The target was the GGDEF domain of the Escherichia coli diguanylate cyclase DgcM.

Target sequence: QDYSLLLIDTDRFKHINDLYGHSKGDEVLCALARTLESCARKGDLVFRWGGEEFVLLLPRTPLDTALSLAETIRVSVAKVSISGLPRFTVSIGVAHHEGNESIDELFKRVDDALYRAKNDGRNRVLAA

Starting antibody Fv, numbered sequentially along each chain: VH: QVQLQQSGPRLVRPSQTLSLTCAISGDSINKLGVIWSWIRQSPSRGLEWLGRTYYRSRWRNDYAVSVKSRITVNPDTSRNQFTLQLNSVTPEDTALYYCARTGNTLLGFQAVQSEYWGQGTLVTVSS VL: QSALTQPASVSGSPGQSITISCTGTSSDIGSSDEINWYQQHPDKAPKVLLYEVSKRPSGVSSRFSGSKSGNTASLTISGLQAEDQADYHCSSLVGGTYTVFGGGTKLTVL

Co-folded model of the target and the binder:
């Protein structure tokens, strides 16, 4: 089926928890969730993944549209202001479902893209 | 069906290392979206989360502050299992230990929350 | 890390509704949307009853509902049945990383 997947991770999230406390970490996750919901279209799925990461599943969405949405999310998160916390960013991996690959194979591709985004300096979107 | 089968000794002497194994069937330990955790339960403390391991491009670990200096959770992909090692145990570590799988998985186009717990292993720390 | 406070026991008669509270602080219950409830029958592992405050996994009866207000989460069981007699635990995932449990509540169905 035709769909795209985004995997979103807050840059340096452990650092936020360690320096500002877990309550501030939770505020970041809540703000991120709200930002994702506001950017999502009807029919998109937004959900928590592993406690601190988020996934967007985008039905009937080609790669270029998924990348555009991911960039909108990245920019929107960079504008979020939380009292007592410096600005924070996200890194995003993006993949479009290809051929006969399984959902697990797709997740591996998007997770690798996210990992590269973080290694390349964070605060960016990379396609698988 | 995903099943978690625990094994390990039921009696450990103070100052030794408590080691438990959680073998997984019906799924792969490095499946994305799931978290592998150890939790213990005692009459005096109730349920107590100890730590977790999970795979995201690499293995990652988080541990409870109360045991952070003594705990290691190790995945073993070749045997599809993960282990708990708790060093320098005292009688306060006597508890019923559980392993668990948590987190979301995708089934088709739906996010599915599912959680599986092992059968529990009662470990007594006593001389 | 702080324990979440639950009443040690609650009781109710078949057909009635009961509510179990789980009180923490602004740093755990107040700050987290990842609040779970577990049901545990004697000699059994806990079973997740609610997640993300109020969501029910497949197979869990709609008689179980959850809510959160301020620093208190609540589990409500309506239409009590004998099989509901069990221990109930709450938990919060704090900072996306650390799980804190309540002390547990024994529910007796009279």
């Amino acid at each position: 089926q035709d769909y795209s997947l985004l995997l979103i991770d807050t840059d340096r999230f452990k650092h936020i928890n360690d320096l500002y406390g877990h309550s501030k970490g939770d505020e970041v996750l809540c703000a991120l969730a709200r930002t994702l919901e506001s950017c999502a279209r009807k029919g998109d799925l937004v959900f928590r993944w592993g406690g601190e990461e988020f996934v967007l599943l985008l039905p009937r969405t080609p790669l270029d549209t998924a990348l555009s949405l991911a960039e909108t999310i990245r920019v929107s998160v960079a504008k979020v202001s939380i009292s007592g916390l410096p600005r924070f960013t996200v890194s995003i991996g993006v993949a479009h479902h290809e051929g006969n690959e399984s959902i697990d194979e797709l997740f591996k591709r998007v997770d690798d893209a996210l990992y590269r985004a973080k290694n390349d300096g964070r605060n960016r979107v990379l396609a698988a | 069906q995903v099943q978690l089968q625990q094994s390990g000794p039921r009696l450990v002497r103070p100052s030794q290392t408590l080691s438990l194994t959680c073998a997984i069937s019906g799924d792969s330990i490095n499946k994305l979206g799931v978290i592998w955790s150890w939790i213990r339960q005692s009459p005096s403390r109730g349920l107590e989360w100890l730590g977790r391991t999970y795979y995201r491009s690499r293995w990652r670990n988080d541990y409870a502050v109360s045991v952070k200096s003594r705990i290691t959770v190790n995945p073993d992909t070749s045997r599809n299992q993960f282990t708990l090692q708790l060093n320098s145990v005292t009688p306060e570590d006597t508890a019923l230990y559980y392993c668990a799988r948590t987190g979301n998985t995708l089934l088709g186009f739906q996010a599915v929350q599912s959680e599986y717990w092992g059968q529990g292993t009662l470990v007594t720390v006593s001389s | 890390q702080s324990a979440l406070t639950q009443p040690a026991s609650v009781s109710g008669s078949p057909g009635q509704s009961i509510t179990i509270s789980c009180t923490g602080t602004s740093s755990d219950i107040g700050s987290s949307d990842e609040i779970n409830w577990y049901q545990q029958h004697p000699d059994k592992a806990p079973k997740v009853l609610l997640y993300e405050v109020s969501k029910r996994p497949s197979g869990v009866s709609s008689r179980f509902s959850g809510s959160k207000s301020g620093n208190t989460a609540s589990l409500t069981i309506s239409g009590l049945q004998a099989e509901d007699q069990a221990d109930y635990h709450c938990s919060s995932l704090v900072g996306g990383t650390y799980t804190v449990f309540g002390g547990g509540t024994k529910l007796t169905v009279l």

However plausible, all structures and binding effects here were computed, not measured.

The first candidate, heavy-chain p.Asn104Leu with light-chain p.Leu93Asp, was predicted to strongly disfavor complex formation. In the starting template, heavy-chain Asn104 lay against target Phe47 and hydrogen-bonded to the Arg48 backbone, while light-chain Leu93 grazed target Asp26, Arg48 and Gly51. The candidate could not be placed reliably, so contacts could not show which edit did the damage, and both were dropped.

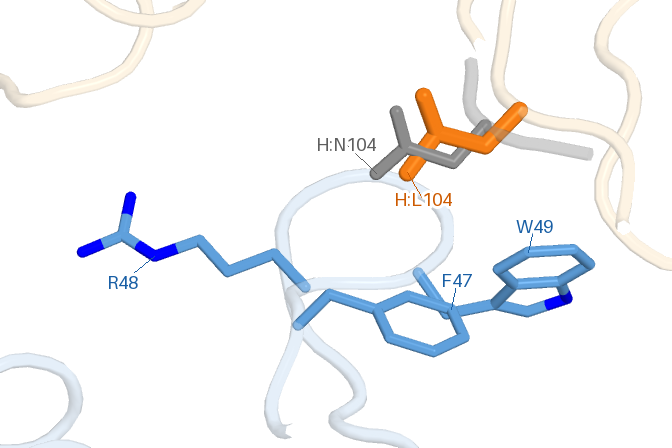
Heavy-chain p.Asn104Leu, with the old side chain gray, the new one orange, and target Phe47, Arg48 and Trp49 blue. These views use one predicted model apiece and draw its polar contacts as dashes; a bond that most other predictions lack is treated as absent in the text.

Against the target, the variant combining heavy-chain p.Arg58Leu/p.Thr105Val with light-chain p.Val94Asn was predicted to perform on par with the template. Heavy-chain Leu58 reached target Tyr115, heavy-chain residue 105 still brushed target Trp49, and light-chain residue 94 stayed against target His22. Heavy-chain Asn104 lost its hold on target Phe47 and Arg48, so gains and losses may have cancelled. The template was retained.

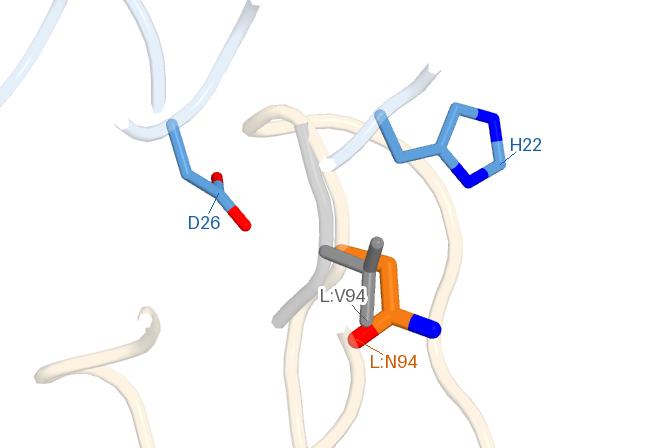
Light-chain p.Val94Asn beside target His22 and Asp26.

The computed binding call for heavy-chain p.Arg60His with light-chain p.Gly96Leu was a large loss. Heavy-chain Arg60 had formed a salt bridge with target Glu53, and light-chain Gly96 in CDR-L3 had sat close to target Leu29, Arg48 and Gly51. A leucine may not have fitted where glycine did, but no dependable pose emerged to support that, and neither edit was kept.

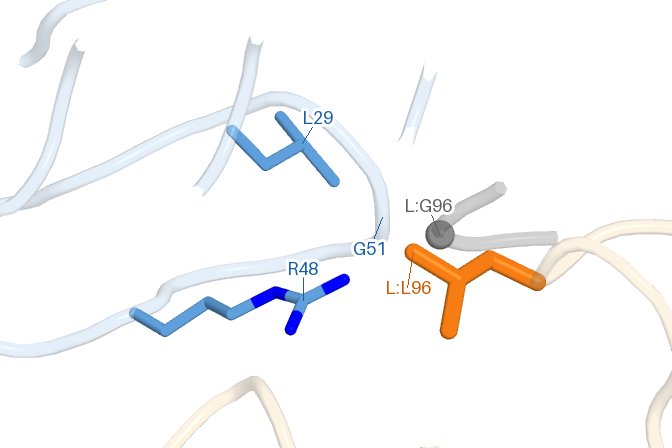
Light-chain p.Gly96Leu with target Leu29, Arg48 and Gly51.

Heavy-chain p.Asn104Phe/p.Ala111Pro was predicted to favor complex formation and became the template. In CDR-H3, Phe104 gave up the asparagine's hydrogen bond and only skimmed target Arg48 and Trp49, while Pro111 rested on target Phe47 as alanine had. These contacts did not explain the gain. Proline may have stiffened the loop, but neither edit was tested alone.

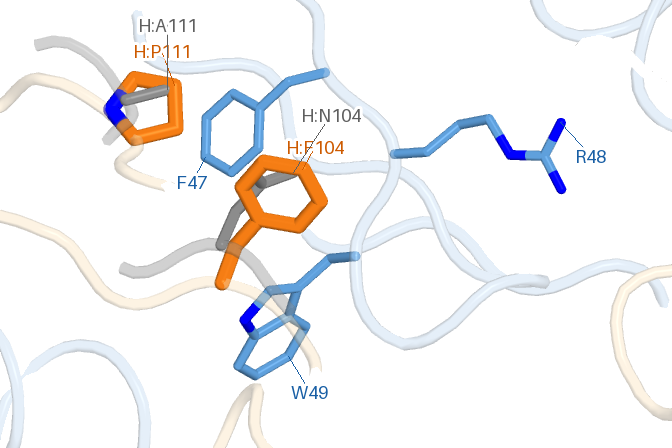
Heavy-chain p.Asn104Phe/p.Ala111Pro with target Phe47, Arg48 and Trp49.

The variant carrying heavy-chain p.Leu32Asp and light-chain p.Ser32Tyr/p.Gly95His performed far worse than the template in the predictions, gave no trustworthy pose and was discarded. Heavy-chain Leu32 had nestled against target Trp49, Phe107 and Lys108, a largely nonpolar surface that probably suited a carboxylate poorly. Light-chain Ser32 had only grazed target Asp26, whereas the light-chain Gly95 backbone had hydrogen-bonded to target Asn17 and Asp26, a close approach that a side chain might obstruct.

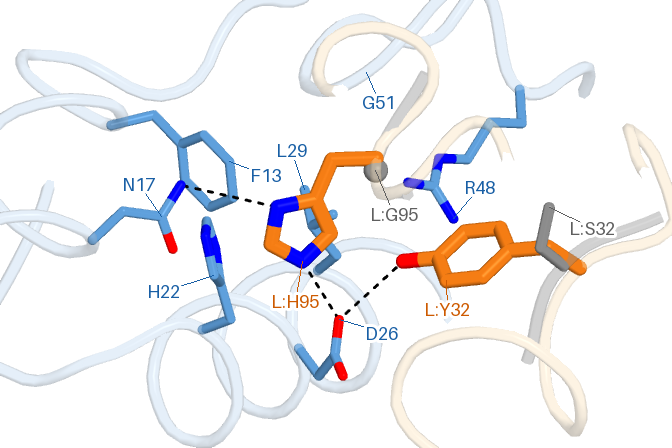
Light-chain p.Ser32Tyr/p.Gly95His near target Asn17, His22, Asp26 and Arg48, with the old binder overlaid on the new pose.

For heavy-chain p.Arg60Glu with light-chain p.Gly95Lys/p.Tyr98Thr, the predicted binding call was a large loss, and the template stood. Heavy-chain Arg60 had been near the like charge of target Lys118, and light-chain Tyr98 had leaned on target His22. The candidate's placement was too uncertain to interpret. Another failure involving light-chain Gly95 suggested a need for glycine there, although other edits accompanied it both times.

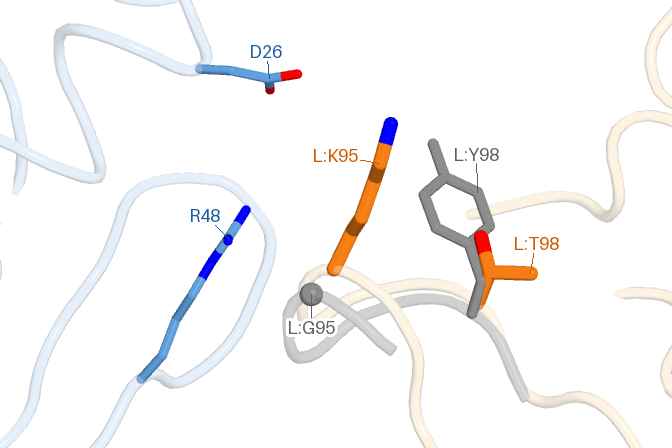
Light-chain p.Gly95Lys/p.Tyr98Thr near target Asp26 and Arg48, with the old binder overlaid on the new pose.

Heavy-chain p.Pro111Trp was expected to leave complex formation essentially unaffected. The indole kept the contact with target Phe47 and extended to Phe107, but heavy-chain Leu106 lost its own contact with that residue. The extra bulk seemed only to redistribute hydrophobic packing, and proline stayed.

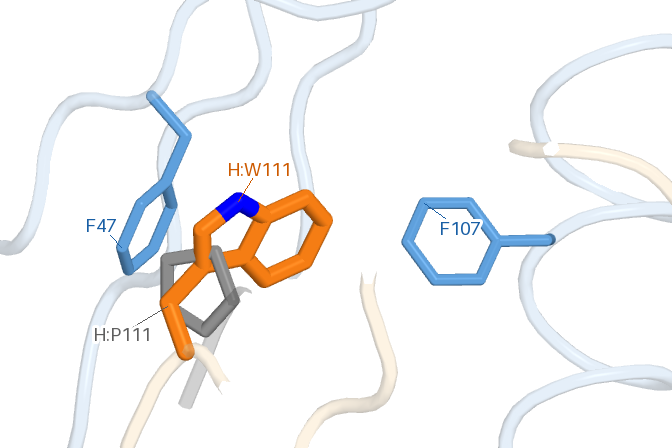
Heavy-chain p.Pro111Trp with target Phe47 and Phe107.

Against the target, the light-chain p.Glu34Gln/p.Gly96Ser variant was computed to perform worse than the template and was set aside. Gln34 still touched target Arg48 but could not form the glutamate's salt bridge. Ser96 met target Phe13, Gly51 and Glu52 and hydrogen-bonded to Arg48 and the Gly51 backbone. The lost charge pair, or strain from replacing glycine, may have outweighed these new contacts.

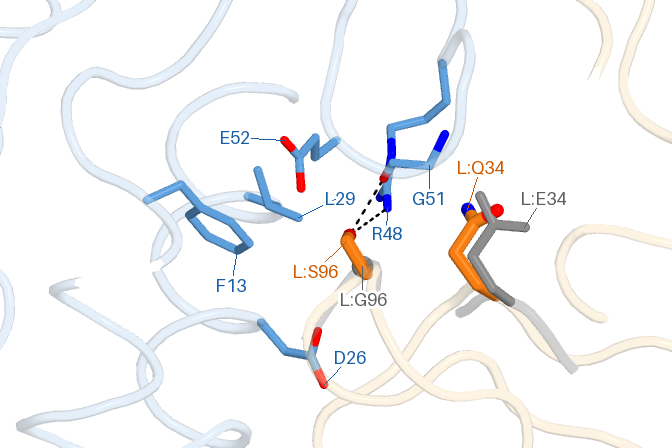
Light-chain p.Glu34Gln/p.Gly96Ser among target Phe13, Arg48, Gly51 and Glu52.

The modelled binding call for light-chain p.Val94Thr was no appreciable change, so valine remained. Threonine, similar in shape, stayed against target His22 and added a hydrogen bond to it. That bond may have only repaid the cost of taking a hydroxyl out of water, and light-chain Ser31 meanwhile lost packing against target Ser23 and Asp26.

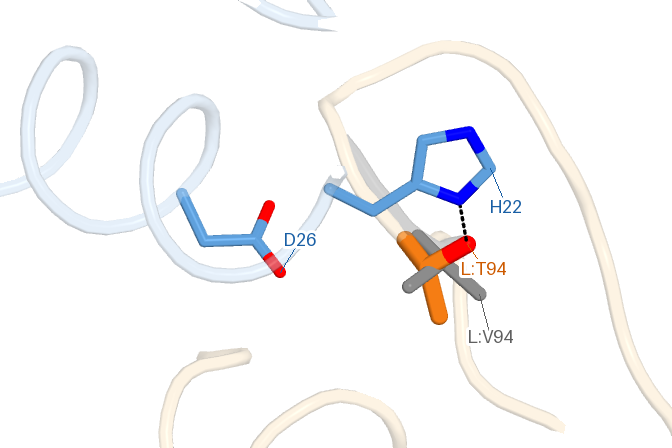
Light-chain p.Val94Thr beside target His22 and Asp26.

Heavy-chain p.Tyr54Ile with light-chain p.Asp33Arg was predicted to slightly favor complex formation, and both edits were carried forward. Light-chain Asp33 had scarcely reached target Cys30, whereas the longer arginine lay against it and formed a salt bridge with Glu37 on the target helix. Heavy-chain residue 54 exchanged a faint contact with target Glu52 for one with Gly50. The new charge pair was the more plausible contributor, though it was not isolated.

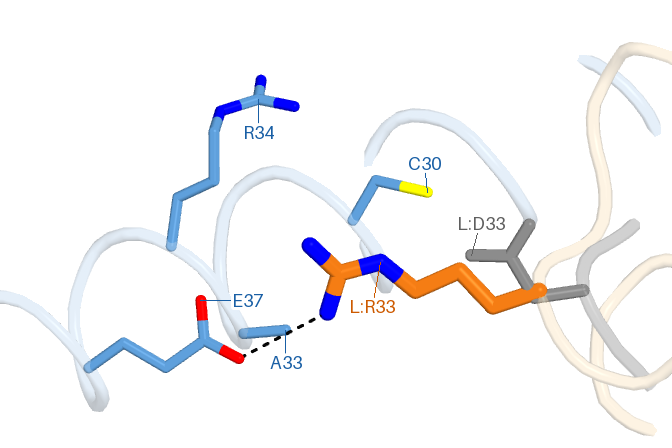
Light-chain p.Asp33Arg with target Cys30, Ala33, Arg34 and Glu37.

The variant with heavy-chain p.Leu32Pro/p.Trp36Asn and light-chain p.Glu34Gln was modelled as performing slightly better than the template and replaced it. Heavy-chain residue 32, still nonpolar, shifted from target Phe107 to Trp49 while keeping Asp111, and heavy-chain residue 36 had no consistent target contact in either form. Light-chain Gln34 again forfeited the salt bridge to target Arg48, which thus appeared dispensable in this setting. Elsewhere, light-chain Thr97 gained a hydrogen bond to target Glu52.

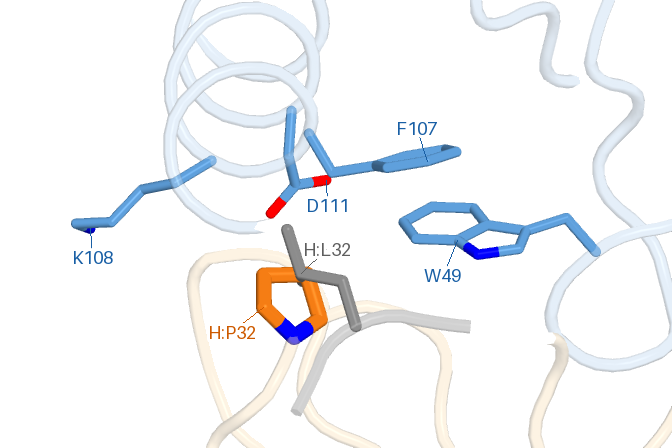
Heavy-chain p.Leu32Pro with target Trp49, Phe107, Lys108 and Asp111.

The predicted binding call for light-chain p.Ser54Asn/p.Leu93Asp/p.Val94Thr was a gain, and the candidate became the template. Where Leu93 had touched target Gly51, Asp93 formed a salt bridge with target Arg48. Light-chain Thr94 only brushed target His22 and Asp26, and light-chain residue 54 stayed off the interface. The same aspartate had been in the failed first candidate, beside a different heavy-chain edit and with light-chain Glu34 still present. One possible reading was that target Arg48 welcomed an acidic partner from either position, but not from both.

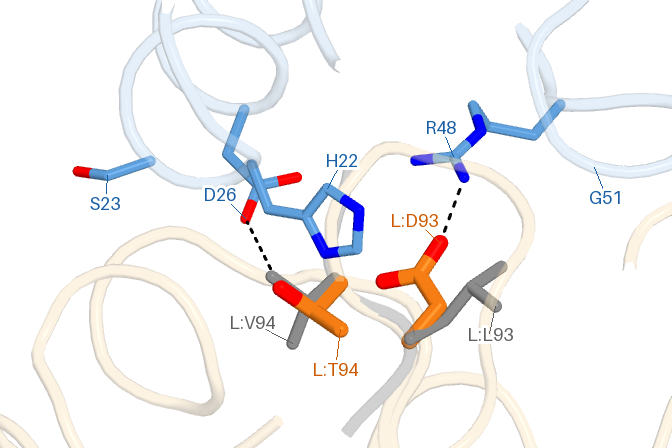
Light-chain p.Leu93Asp/p.Val94Thr with target His22, Asp26, Arg48 and Gly51.

Light-chain p.Tyr98Gln was computed to slightly favor complex formation and was adopted. Glutamine lay against target His22 as tyrosine had, so an aromatic ring seemed unnecessary there. At target Gly50, a backbone-to-backbone hydrogen bond with heavy-chain Gly33 replaced contacts from heavy-chain Ile35 and Arg52, suggesting that the small benefit may have been indirect.

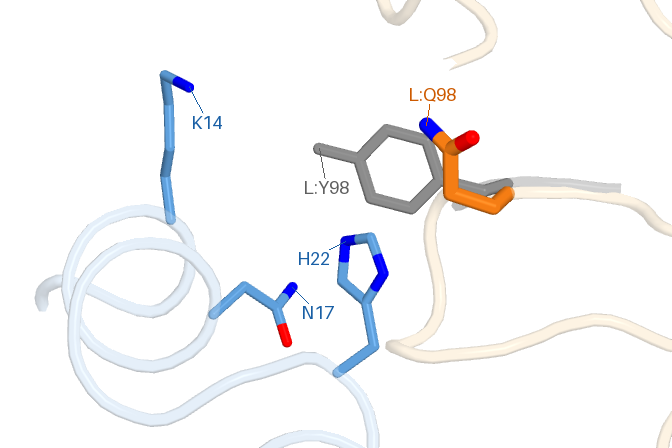
Light-chain p.Tyr98Gln with target Lys14, Asn17 and His22.

Against the target, the variant joining heavy-chain p.Pro32Leu/p.Ile54Tyr to light-chain p.Thr94Val was predicted to perform worse than the template, and these returns to starting residues were rejected. Heavy-chain Leu32 added contact with target Asp111, and heavy-chain Tyr54 traded packing at target Gly50 for a hydrogen bond to Glu52. Light-chain Val94 touched target His22 but lacked threonine's hydrogen bond to Asp26. Backbone hydrogen bonds from heavy-chain Gly33 and Ser57 to target Gly50 and Asp111 also disappeared, which may have contributed.

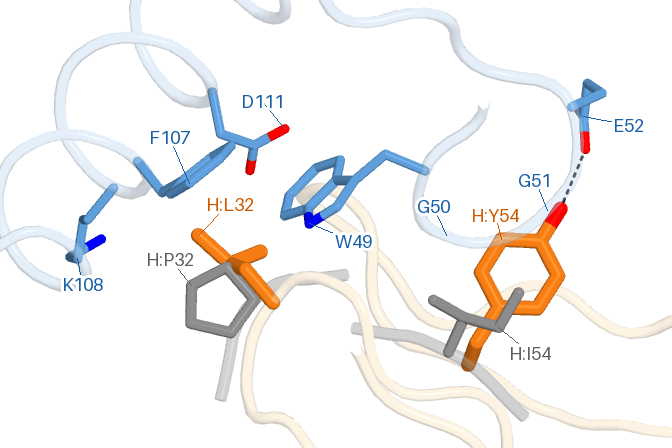
Heavy-chain p.Pro32Leu/p.Ile54Tyr with target Trp49, Gly50, Glu52, Lys108 and Asp111.

The best design therefore carried heavy-chain p.Leu32Pro/p.Trp36Asn/p.Tyr54Ile/p.Asn104Phe/p.Ala111Pro and light-chain p.Asp33Arg/p.Glu34Gln/p.Ser54Asn/p.Leu93Asp/p.Val94Thr/p.Tyr98Gln. It was predicted to be far better than the start, with a confidently modelled interface.

Final sequence: VH: QVQLQQSGPRLVRPSQTLSLTCAISGDSINKPGVINSWIRQSPSRGLEWLGRTIYRSRWRNDYAVSVKSRITVNPDTSRNQFTLQLNSVTPEDTALYYCARTGFTLLGFQPVQSEYWGQGTLVTVSS VL: QSALTQPASVSGSPGQSITISCTGTSSDIGSSRQINWYQQHPDKAPKVLLYEVNKRPSGVSSRFSGSKSGNTASLTISGLQAEDQADYHCSSDTGGTQTVFGGGTKLTVL

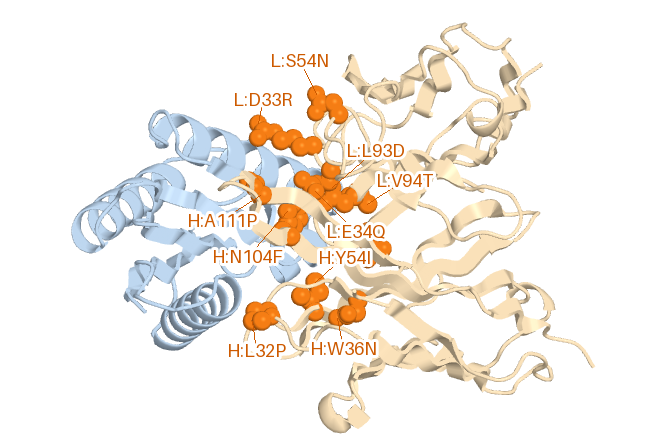
The final complex, with the target pale blue, the binder pale orange and side chains that differ from the start as orange spheres.

Overall, the predictions favored nonpolar side chains over the target's hydrophobic surface: heavy-chain Pro32 on target Trp49, and heavy-chain Leu106, Phe109 and Pro111 across target Tyr3, Phe47, Leu57 and Ile103. Around these they favored complementary charges, with heavy-chain Lys31 at target Asp104, heavy-chain Arg52, Arg56 and Arg60 at the target's Glu52 and Glu53 patch, light-chain Arg33 at target Glu37, and light-chain Asp93 at target Arg48. Small residues supplied close hydrogen bonds, from heavy-chain Ser57 to target Asp111 and Asp112, and from the light-chain Gly95 backbone to target Asn17 and Asp26.

The predictions disfavored candidates that replaced light-chain Gly95 or Gly96, removed heavy-chain Arg60, or put an acid at heavy-chain position 32, although each of those changes was seen only alongside other edits. Added contacts were not enough by themselves, since neither tryptophan at heavy-chain position 111 nor threonine at light-chain position 94 improved predicted binding when tried alone.